# Refining a nanobody against ribosomal silencing factor RsfS

The surface this nanobody covers on RsfS from Flavobacteriales combines strands bearing aromatic and aliphatic side chains with loops carrying several charges. Every structure and binding outcome described here comes from computation, not measurement.

Target sequence: MTLKDTIVEGYLEGKAKDVICLDLRNIDGAVSDFFIIAHGDSATHVEGINRSIYKKCVNALNEKPWHEEGKGNSEWILMDYVNVVAHIFYKEKRGFYNIEDLWGDAPREEFNITENA

Starting nanobody: EVQLVESGGGLVQPGGSLTLSCAASGFTSSDYINAWYRQAPGKKRELVAYIFDDGSTRYMDSVKGRFTISRDNAKNSVYLQMNSLRAEDTAVYYCAKRPAYSGLLGILGRSYWGQGTLVTVSS

Co-folded model of the target and the binder:
């Protein structure tokens, strides 16, 4: 199972909302192959998603993020695995920052919009 | 103008060794994560190894213990020593520099790639 797929499973196990994956491999100069973006409904939920992703990647792949940011206030947690970057927003901040529009031309895959998986 | 040029690819027998080199020019900073990626025929590219600006390294599990990434800052070069090569290591190998940013907006920076060098492991 790939790192990208494992991170997505971590989001889903943490009950993250509106999980999307942006494929950046055709975007010239992009820093990573994939951005995965979702939100949680509370600071505690955002922190829970962060832990779920971390544990899933360690347990399944023995992978840890190179760098993590934003854990202090849980408005935007970033987990940088170098070739994949996981973004976890507090729901009211996802639209405010709207980073997914910066790569609006990138192919995207959506995981939980109409299905309870 | 920045540039990365790979060299050292070729045909090698299973169990053999190769050293890949990546010569960098035009970069004014060492604040990059240096990486080797590979892309096998019919497959998507995958991260193989990386070396951080502080010198620490990480490897994908299938190459751990067989491949070593290193660098020589004085020569602006990054290396991948590949030992105990297997048929599944056959791929075009690319070096890349990704900015080693801090901060949440730092990930908006730009990565640079070389042209690739072909490694074929075949009897």
């Amino acid at each position: 199972m790939t790192l990208k797929d494992t991170i997505v499973e971590g989001y889903l196990e943490g009950k993250a909302k509106d999980v999307i994956c942006l494929d950046l491999r055709n975007i010239d100069g992009a820093v990573s192959d994939f951005f995965i973006i979702a939100h949680g409904d509370s600071a505690t939920h955002v922190e829970g998603i962060n832990r779920s992703i971390y544990k899933k990647c360690v347990n399944a792949l023995n992978e840890k993020p190179w760098h993590e940011e934003g854990k202090g206030n849980s408005e935007w947690i970033l987990m940088d695995y170098v070739n994949v970057v996981a973004h976890i927003f507090y729901k009211e901040k996802r639209g405010f920052y709207n980073i997914e529009d910066l790569w609006g031309d990138a192919p995207r895959e959506e995981f939980n919009i109409t299905e309870n998986a | 103008e920045v540039q990365l040029v790979e060299s050292g690819g070729g045909l090698v027998q299973p169990g053999g060794s190769l050293t890949l080199s990546c010569a960098a020019s035009g970069f004014t900073s060492s604040d990059y994560i240096n990486a080797w990626y590979r892309q096998a025929p019919g497959k998507k590219r995958e991260l193989v190894a990386y070396i951080f600006d502080d010198g620490s390294t990480r490897y994908m599990d299938s190459v751990k213990g067989r491949f070593t990434i290193s660098r020589d800052n004085a020569k602006n070069s990054v290396y991948l020593q590949m030992n105990s090569l297997r048929a599944e290591d056959t791929a075009v190998y690319y070096c890349a520099k990704r900015p080693a940013y801090s901060g949440l907006l730092g990930i908006l920076g730009r990565s640079y790639w070389g042209q690739g060098t072909l490694v074929t492991v075949s009897s």

Numbering runs sequentially along each chain, without an antibody scheme. Residues belong to the nanobody unless marked as the target's.

## The CDRs around target Trp66, Trp76 and Val82

The first design is Arg58Trp + Gly109Leu. In CDR2, Arg58 hydrogen-bonds to the backbone of target Lys64; in CDR3, Gly109 grazes target Gly29 and Val31. Predicted affinity falls. Trp58 rests on target Val82 and Asn83, but the nanobody shifts and framework Arg45 loses its salt bridge to target Asp33. The new packing may not repay the lost polar bonds.

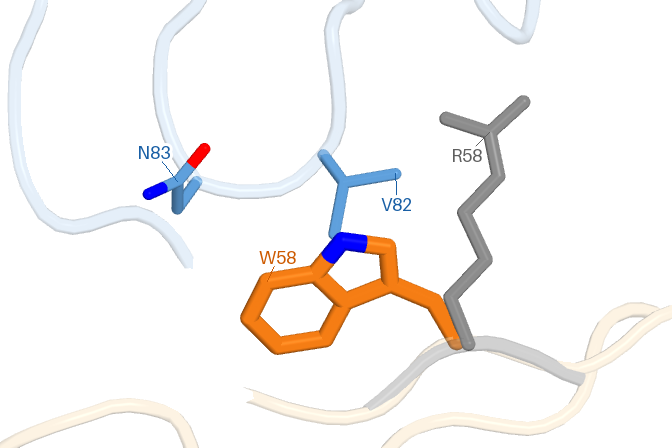
Arg58Trp, with the old side chain overlaid in gray, the new in orange, and target Val82 and Asn83 in blue. Only one of the repeated predictions is pictured each time, with dashes for its possible hydrogen bonds; the description keeps to bonds found in a majority of the models.

Ile33Tyr + Ala100Thr changes a CDR1 residue lying against target Trp66 and Val82 and a CDR3 residue brushing that tryptophan. The predicted loss is large. No reliable pose emerges, so crowding by the bigger side chains is only a guess.

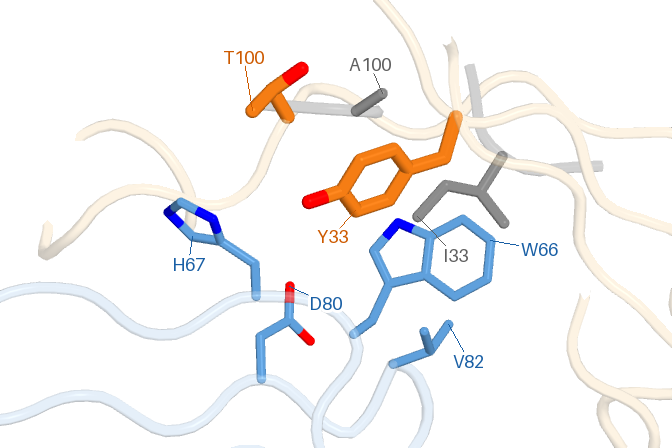
Ile33Tyr + Ala100Thr near target Trp66, His67, Asp80 and Val82.

Ser102Leu + Leu104His alters CDR3, where Ser102 skims target Glu69 and Leu104 leans on target Trp76. Predicted affinity rises, making this the running best. Leu102 reaches target Val31 and Asp80, while His104 meets target Glu69, Trp76 and Leu78 and hydrogen-bonds to the tryptophan's backbone. Asp54, Ala100 and Tyr101 also engage target Trp66. Either substitution could be seating the loop more closely.

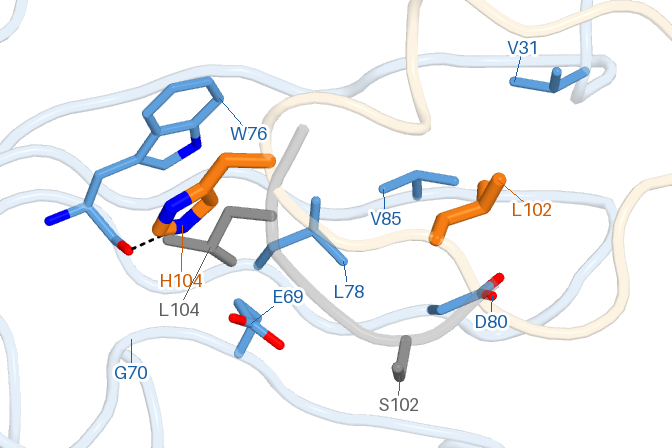
Ser102Leu + Leu104His with target Val31, Glu69, Trp76, Leu78 and Asp80.

Leu102Tyr + His104Thr revisits those contacts with target Val31 and Trp76. This design is predicted to bind far worse and has no trustworthy pose. Tyrosine may be too bulky for the leucine's place, though threonine could also contribute.

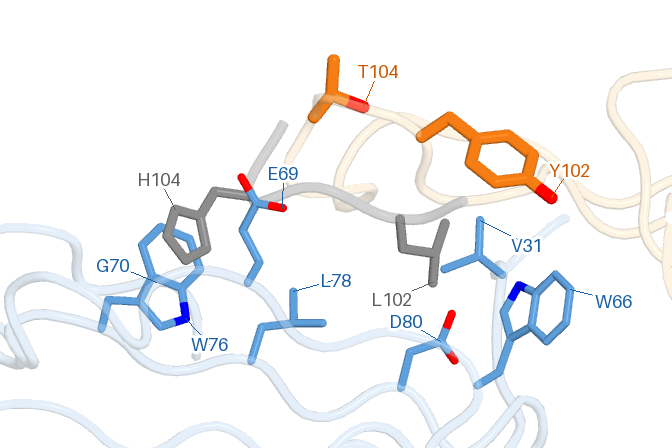
Leu102Tyr + His104Thr laid onto the earlier pose, beside target Val31, Trp76 and Asp80.

In Ile33Asp + Ala100Tyr, the outgoing isoleucine touches target Trp66 and Val82, and the alanine's backbone bonds to that tryptophan. The predicted effect is strongly negative. Neither replacement holds a contact; a carboxylate probably suits this greasy patch poorly, and tyrosine may not fit.

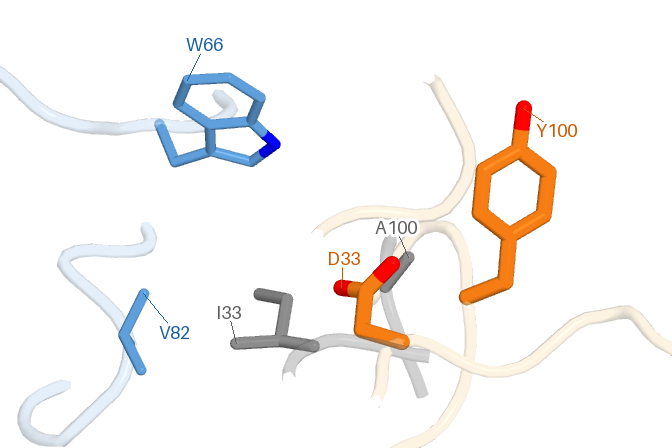
Ile33Asp + Ala100Tyr near target Trp66 and Val82.

Tyr50Trp + Phe52Pro replaces two CDR2 rings that contact target Val82, with Phe52 also touching target Trp66. The result is a predicted gain, and both substitutions join the running best. Trp50 now spans both target residues, while Pro52 touches only the tryptophan. Compact proline plausibly leaves room for the broader indole.

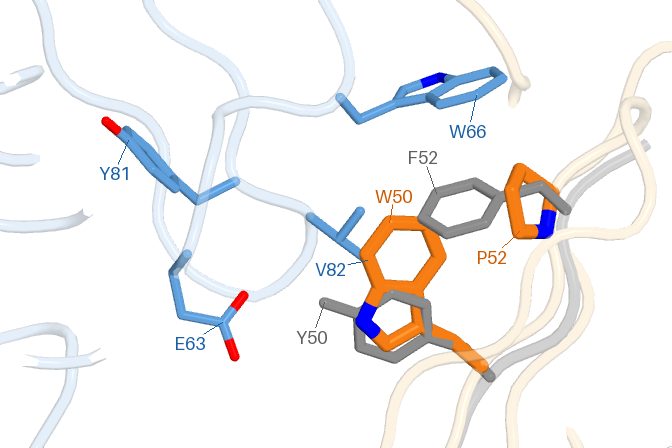
Tyr50Trp + Phe52Pro with target Glu63, Trp66, Tyr81 and Val82.

Ile33Leu + Ala100Trp returns to the isoleucine's packing and the alanine's backbone bond at target Trp66. Predicted affinity falls sharply. Trp100 keeps the bond and adds packing, but Leu33 retains only target Val82. Shape may matter here beyond simple hydrophobicity.

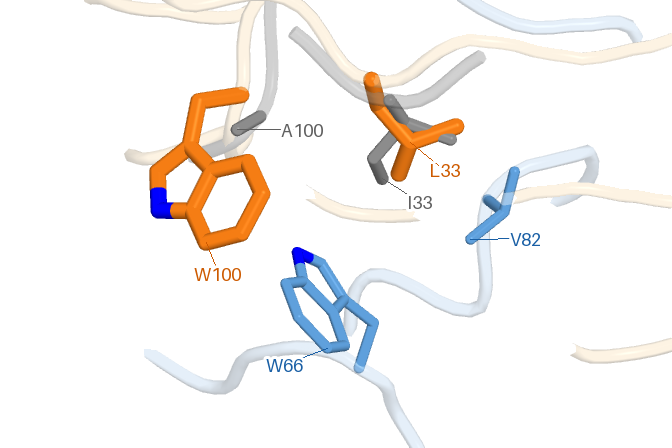
Ile33Leu + Ala100Trp beside target Trp66 and Val82.

Pro99Glu + Ala100Leu changes that same alanine and a CDR3 proline that grazes target Val31. A large predicted loss follows. Leu100 lies against target Trp66, but Glu99 finds no stable partner, and Arg110 loses target Asp28 and Gly29. Effects so far along the chain suggest an altered loop shape.

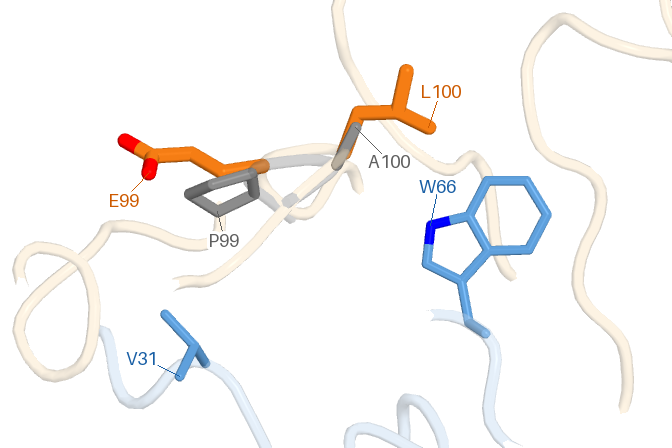
Pro99Glu + Ala100Leu with target Val31 and Trp66.

Ile33Phe + Tyr101Trp enlarges two residues on target Trp66, which also touch target Val82 and His67, respectively. The nanobody is predicted to bind much worse. Both positions keep their partners, so the contacts do not explain the result.

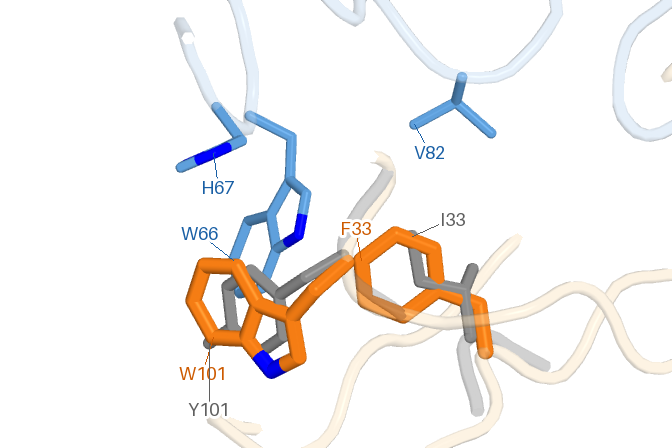
Ile33Phe + Tyr101Trp with target Trp66, His67 and Val82.

Next comes Asp53Phe + Leu102Arg. Asp53 in CDR2 brushes target Trp66, and Leu102 rests on target Val31 and Asp80. Predicted affinity falls steeply. Phe53 makes no lasting contact, Arg102 merely grazes target His67, and Tyr101 leaves target Trp66. Arginine forms no salt bridge with target Asp80, so the lost packing apparently goes uncompensated.

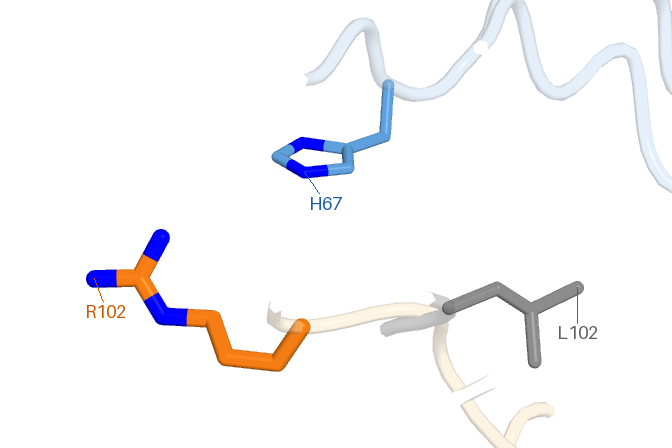
Leu102Arg near target His67.

## The end of CDR3 and the target's Asp28 loop

Arg110Asn + Ser111Gly removes an arginine that pairs with target Asp28 and a serine that hydrogen-bonds to the backbones of target Gly29 and Ala30. The predicted effect is negative. The backbone-to-backbone bond with target Gly29 survives, but the salt bridge and the other hydrogen bond disappear, which likely accounts for the loss.

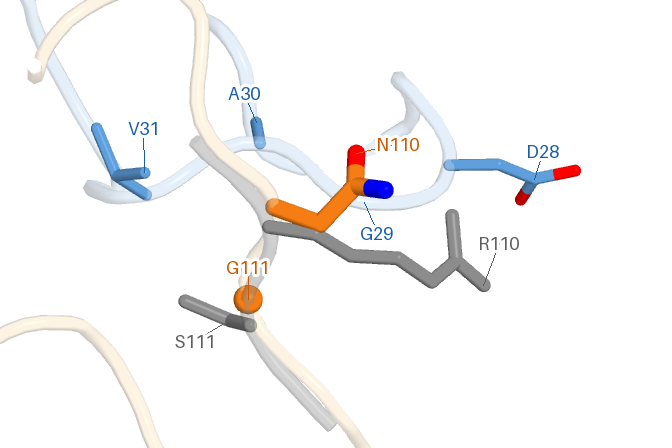
Arg110Asn + Ser111Gly along target Asp28, Gly29, Ala30 and Val31.

## The target's strands and the interface rim

Ile33Glu + Tyr101Phe again changes two side chains resting on target Trp66. The predicted loss is large. Glu33 has no stable contact, Phe101 keeps only target His67, and Ala100 loses its backbone bond. The whole cluster around the target tryptophan seems to loosen.

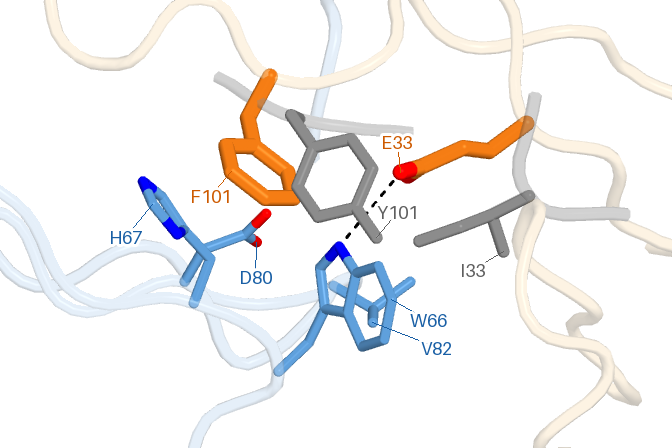
Ile33Glu + Tyr101Phe with target Trp66, His67, Asp80 and Val82.

In Trp50Tyr + Ile107Arg, the outgoing tryptophan spans target Trp66 and Val82, while the CDR3 isoleucine nestles among target Phe35, Trp76, His87 and Ile99. Predicted affinity is about unchanged, and the running best stays. Tyr50 keeps only target Val82 and Arg107 settles on nothing, but Leu105 picks up target Trp76, perhaps compensating.

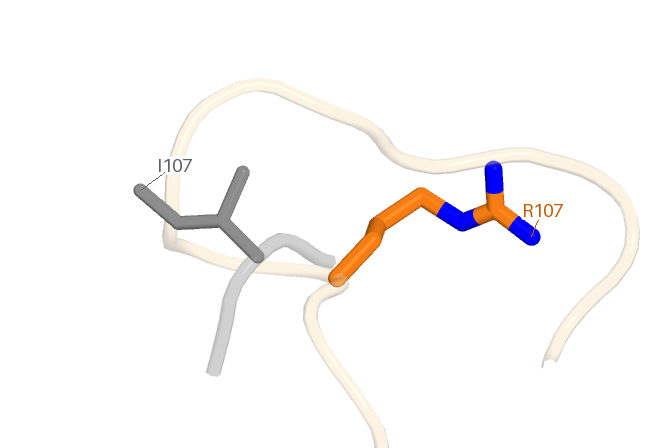
Ile107Arg, with no target residue near enough to draw.

Asp54Ile + His104Leu changes a CDR2 contact with target Trp66 and the histidine lying on target Glu69, Trp76 and Leu78. The predicted effect is roughly neutral, so neither substitution is kept. Ile54 only skims its partner, while Leu104 holds target Glu69 and Trp76 without the histidine's hydrogen bond, suggesting that bond is dispensable.

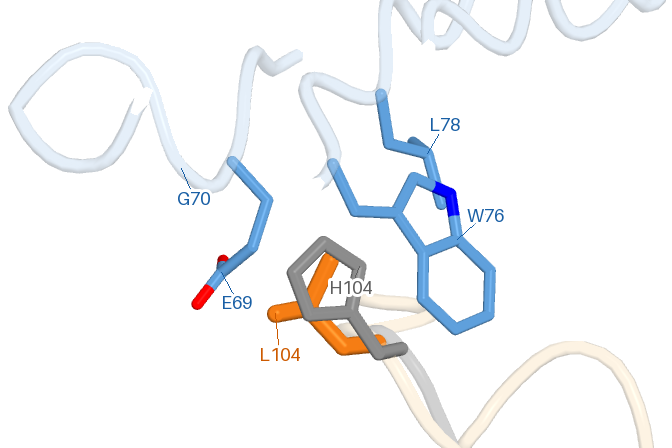
His104Leu with target Glu69, Gly70, Trp76 and Leu78.

Tyr59Asn + His104Leu replaces the same histidine along with a CDR2 tyrosine that has no regular target contact. This design is predicted to bind better and becomes the running best. Leu104 rests on target Trp76, Asn59 has no partner, and hydrogen bonds appear from framework Tyr37 to target Asp33 and from Ser111 to target Gly29. Since His104Leu brings no gain alongside Asp54Ile, Asn59 may help indirectly, but it is never tested alone.

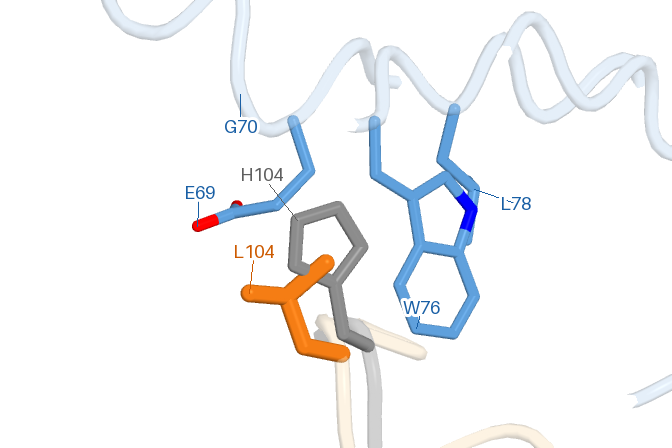
His104Leu in this design, beside target Glu69, Trp76 and Leu78.

Pro52Val + Gly109Tyr swaps the proline on target Trp66 and the glycine skimming target Gly29 and Val31. Predicted affinity falls. Both replacements keep similar contacts, but Tyr37 loses its bond to target Asp33. Proline and glycine have unusual backbone preferences, so loop geometry may be responsible.

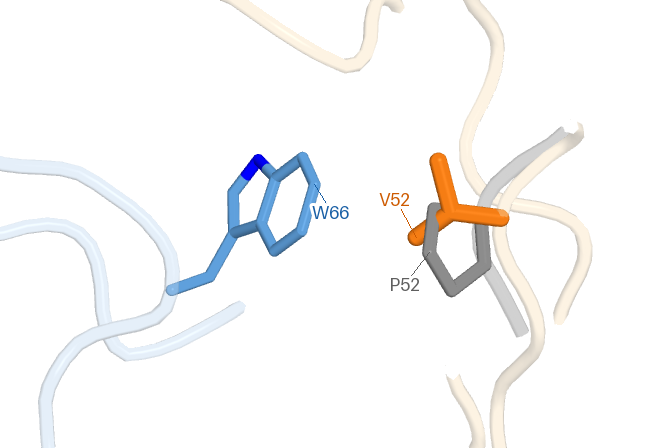
Pro52Val against target Trp66.

## The whole interface

The best design overall carries Tyr50Trp + Phe52Pro + Tyr59Asn + Ser102Leu, with position 104 back to its original leucine. It is predicted to bind far better than the start, with a confidently modelled interface.

Final nanobody: EVQLVESGGGLVQPGGSLTLSCAASGFTSSDYINAWYRQAPGKKRELVAWIPDDGSTRNMDSVKGRFTISRDNAKNSVYLQMNSLRAEDTAVYYCAKRPAYLGLLGILGRSYWGQGTLVTVSS

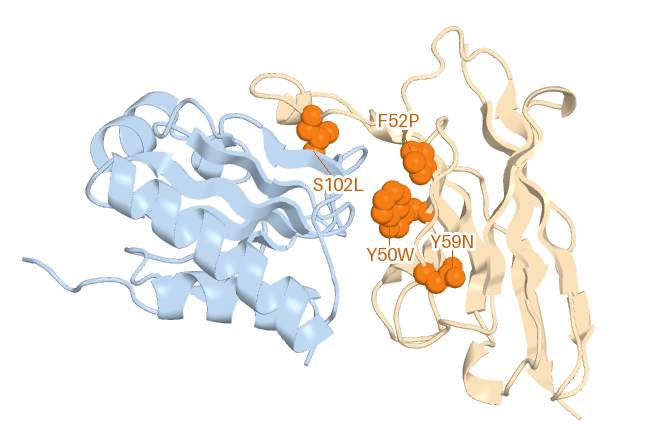
The final complex, with the target pale blue, the nanobody pale orange, and side chains that differ from the start as orange spheres.

The predictions favor a closely fitted hydrophobic cover over target Trp66 and Val82, built from Ile33, Trp50 paired with Pro52, a small Ala100, and Tyr101. They also favor leucine at 102 against target Val31 and Asp80, and accept leucine or histidine at 104 on target Trp76. Ile107 and Leu108 extend the cover to target Trp103, although Ile107 appears replaceable.

Around this core, the favored design pairs Arg45, Arg58, Arg98 and Arg110 with target Asp33, Glu63, Asp80 and Asp28, respectively, while Ser111 hydrogen-bonds to the target's backbone.

The predictions argue against replacing Ile33 or Tyr101, enlarging Ala100 or Gly109, putting tyrosine or arginine at 102, and stripping the polar contacts at 58, 110 and 111. Because every substitution comes with a partner, these cautions are firmest where losses recur, at positions 33 and 100.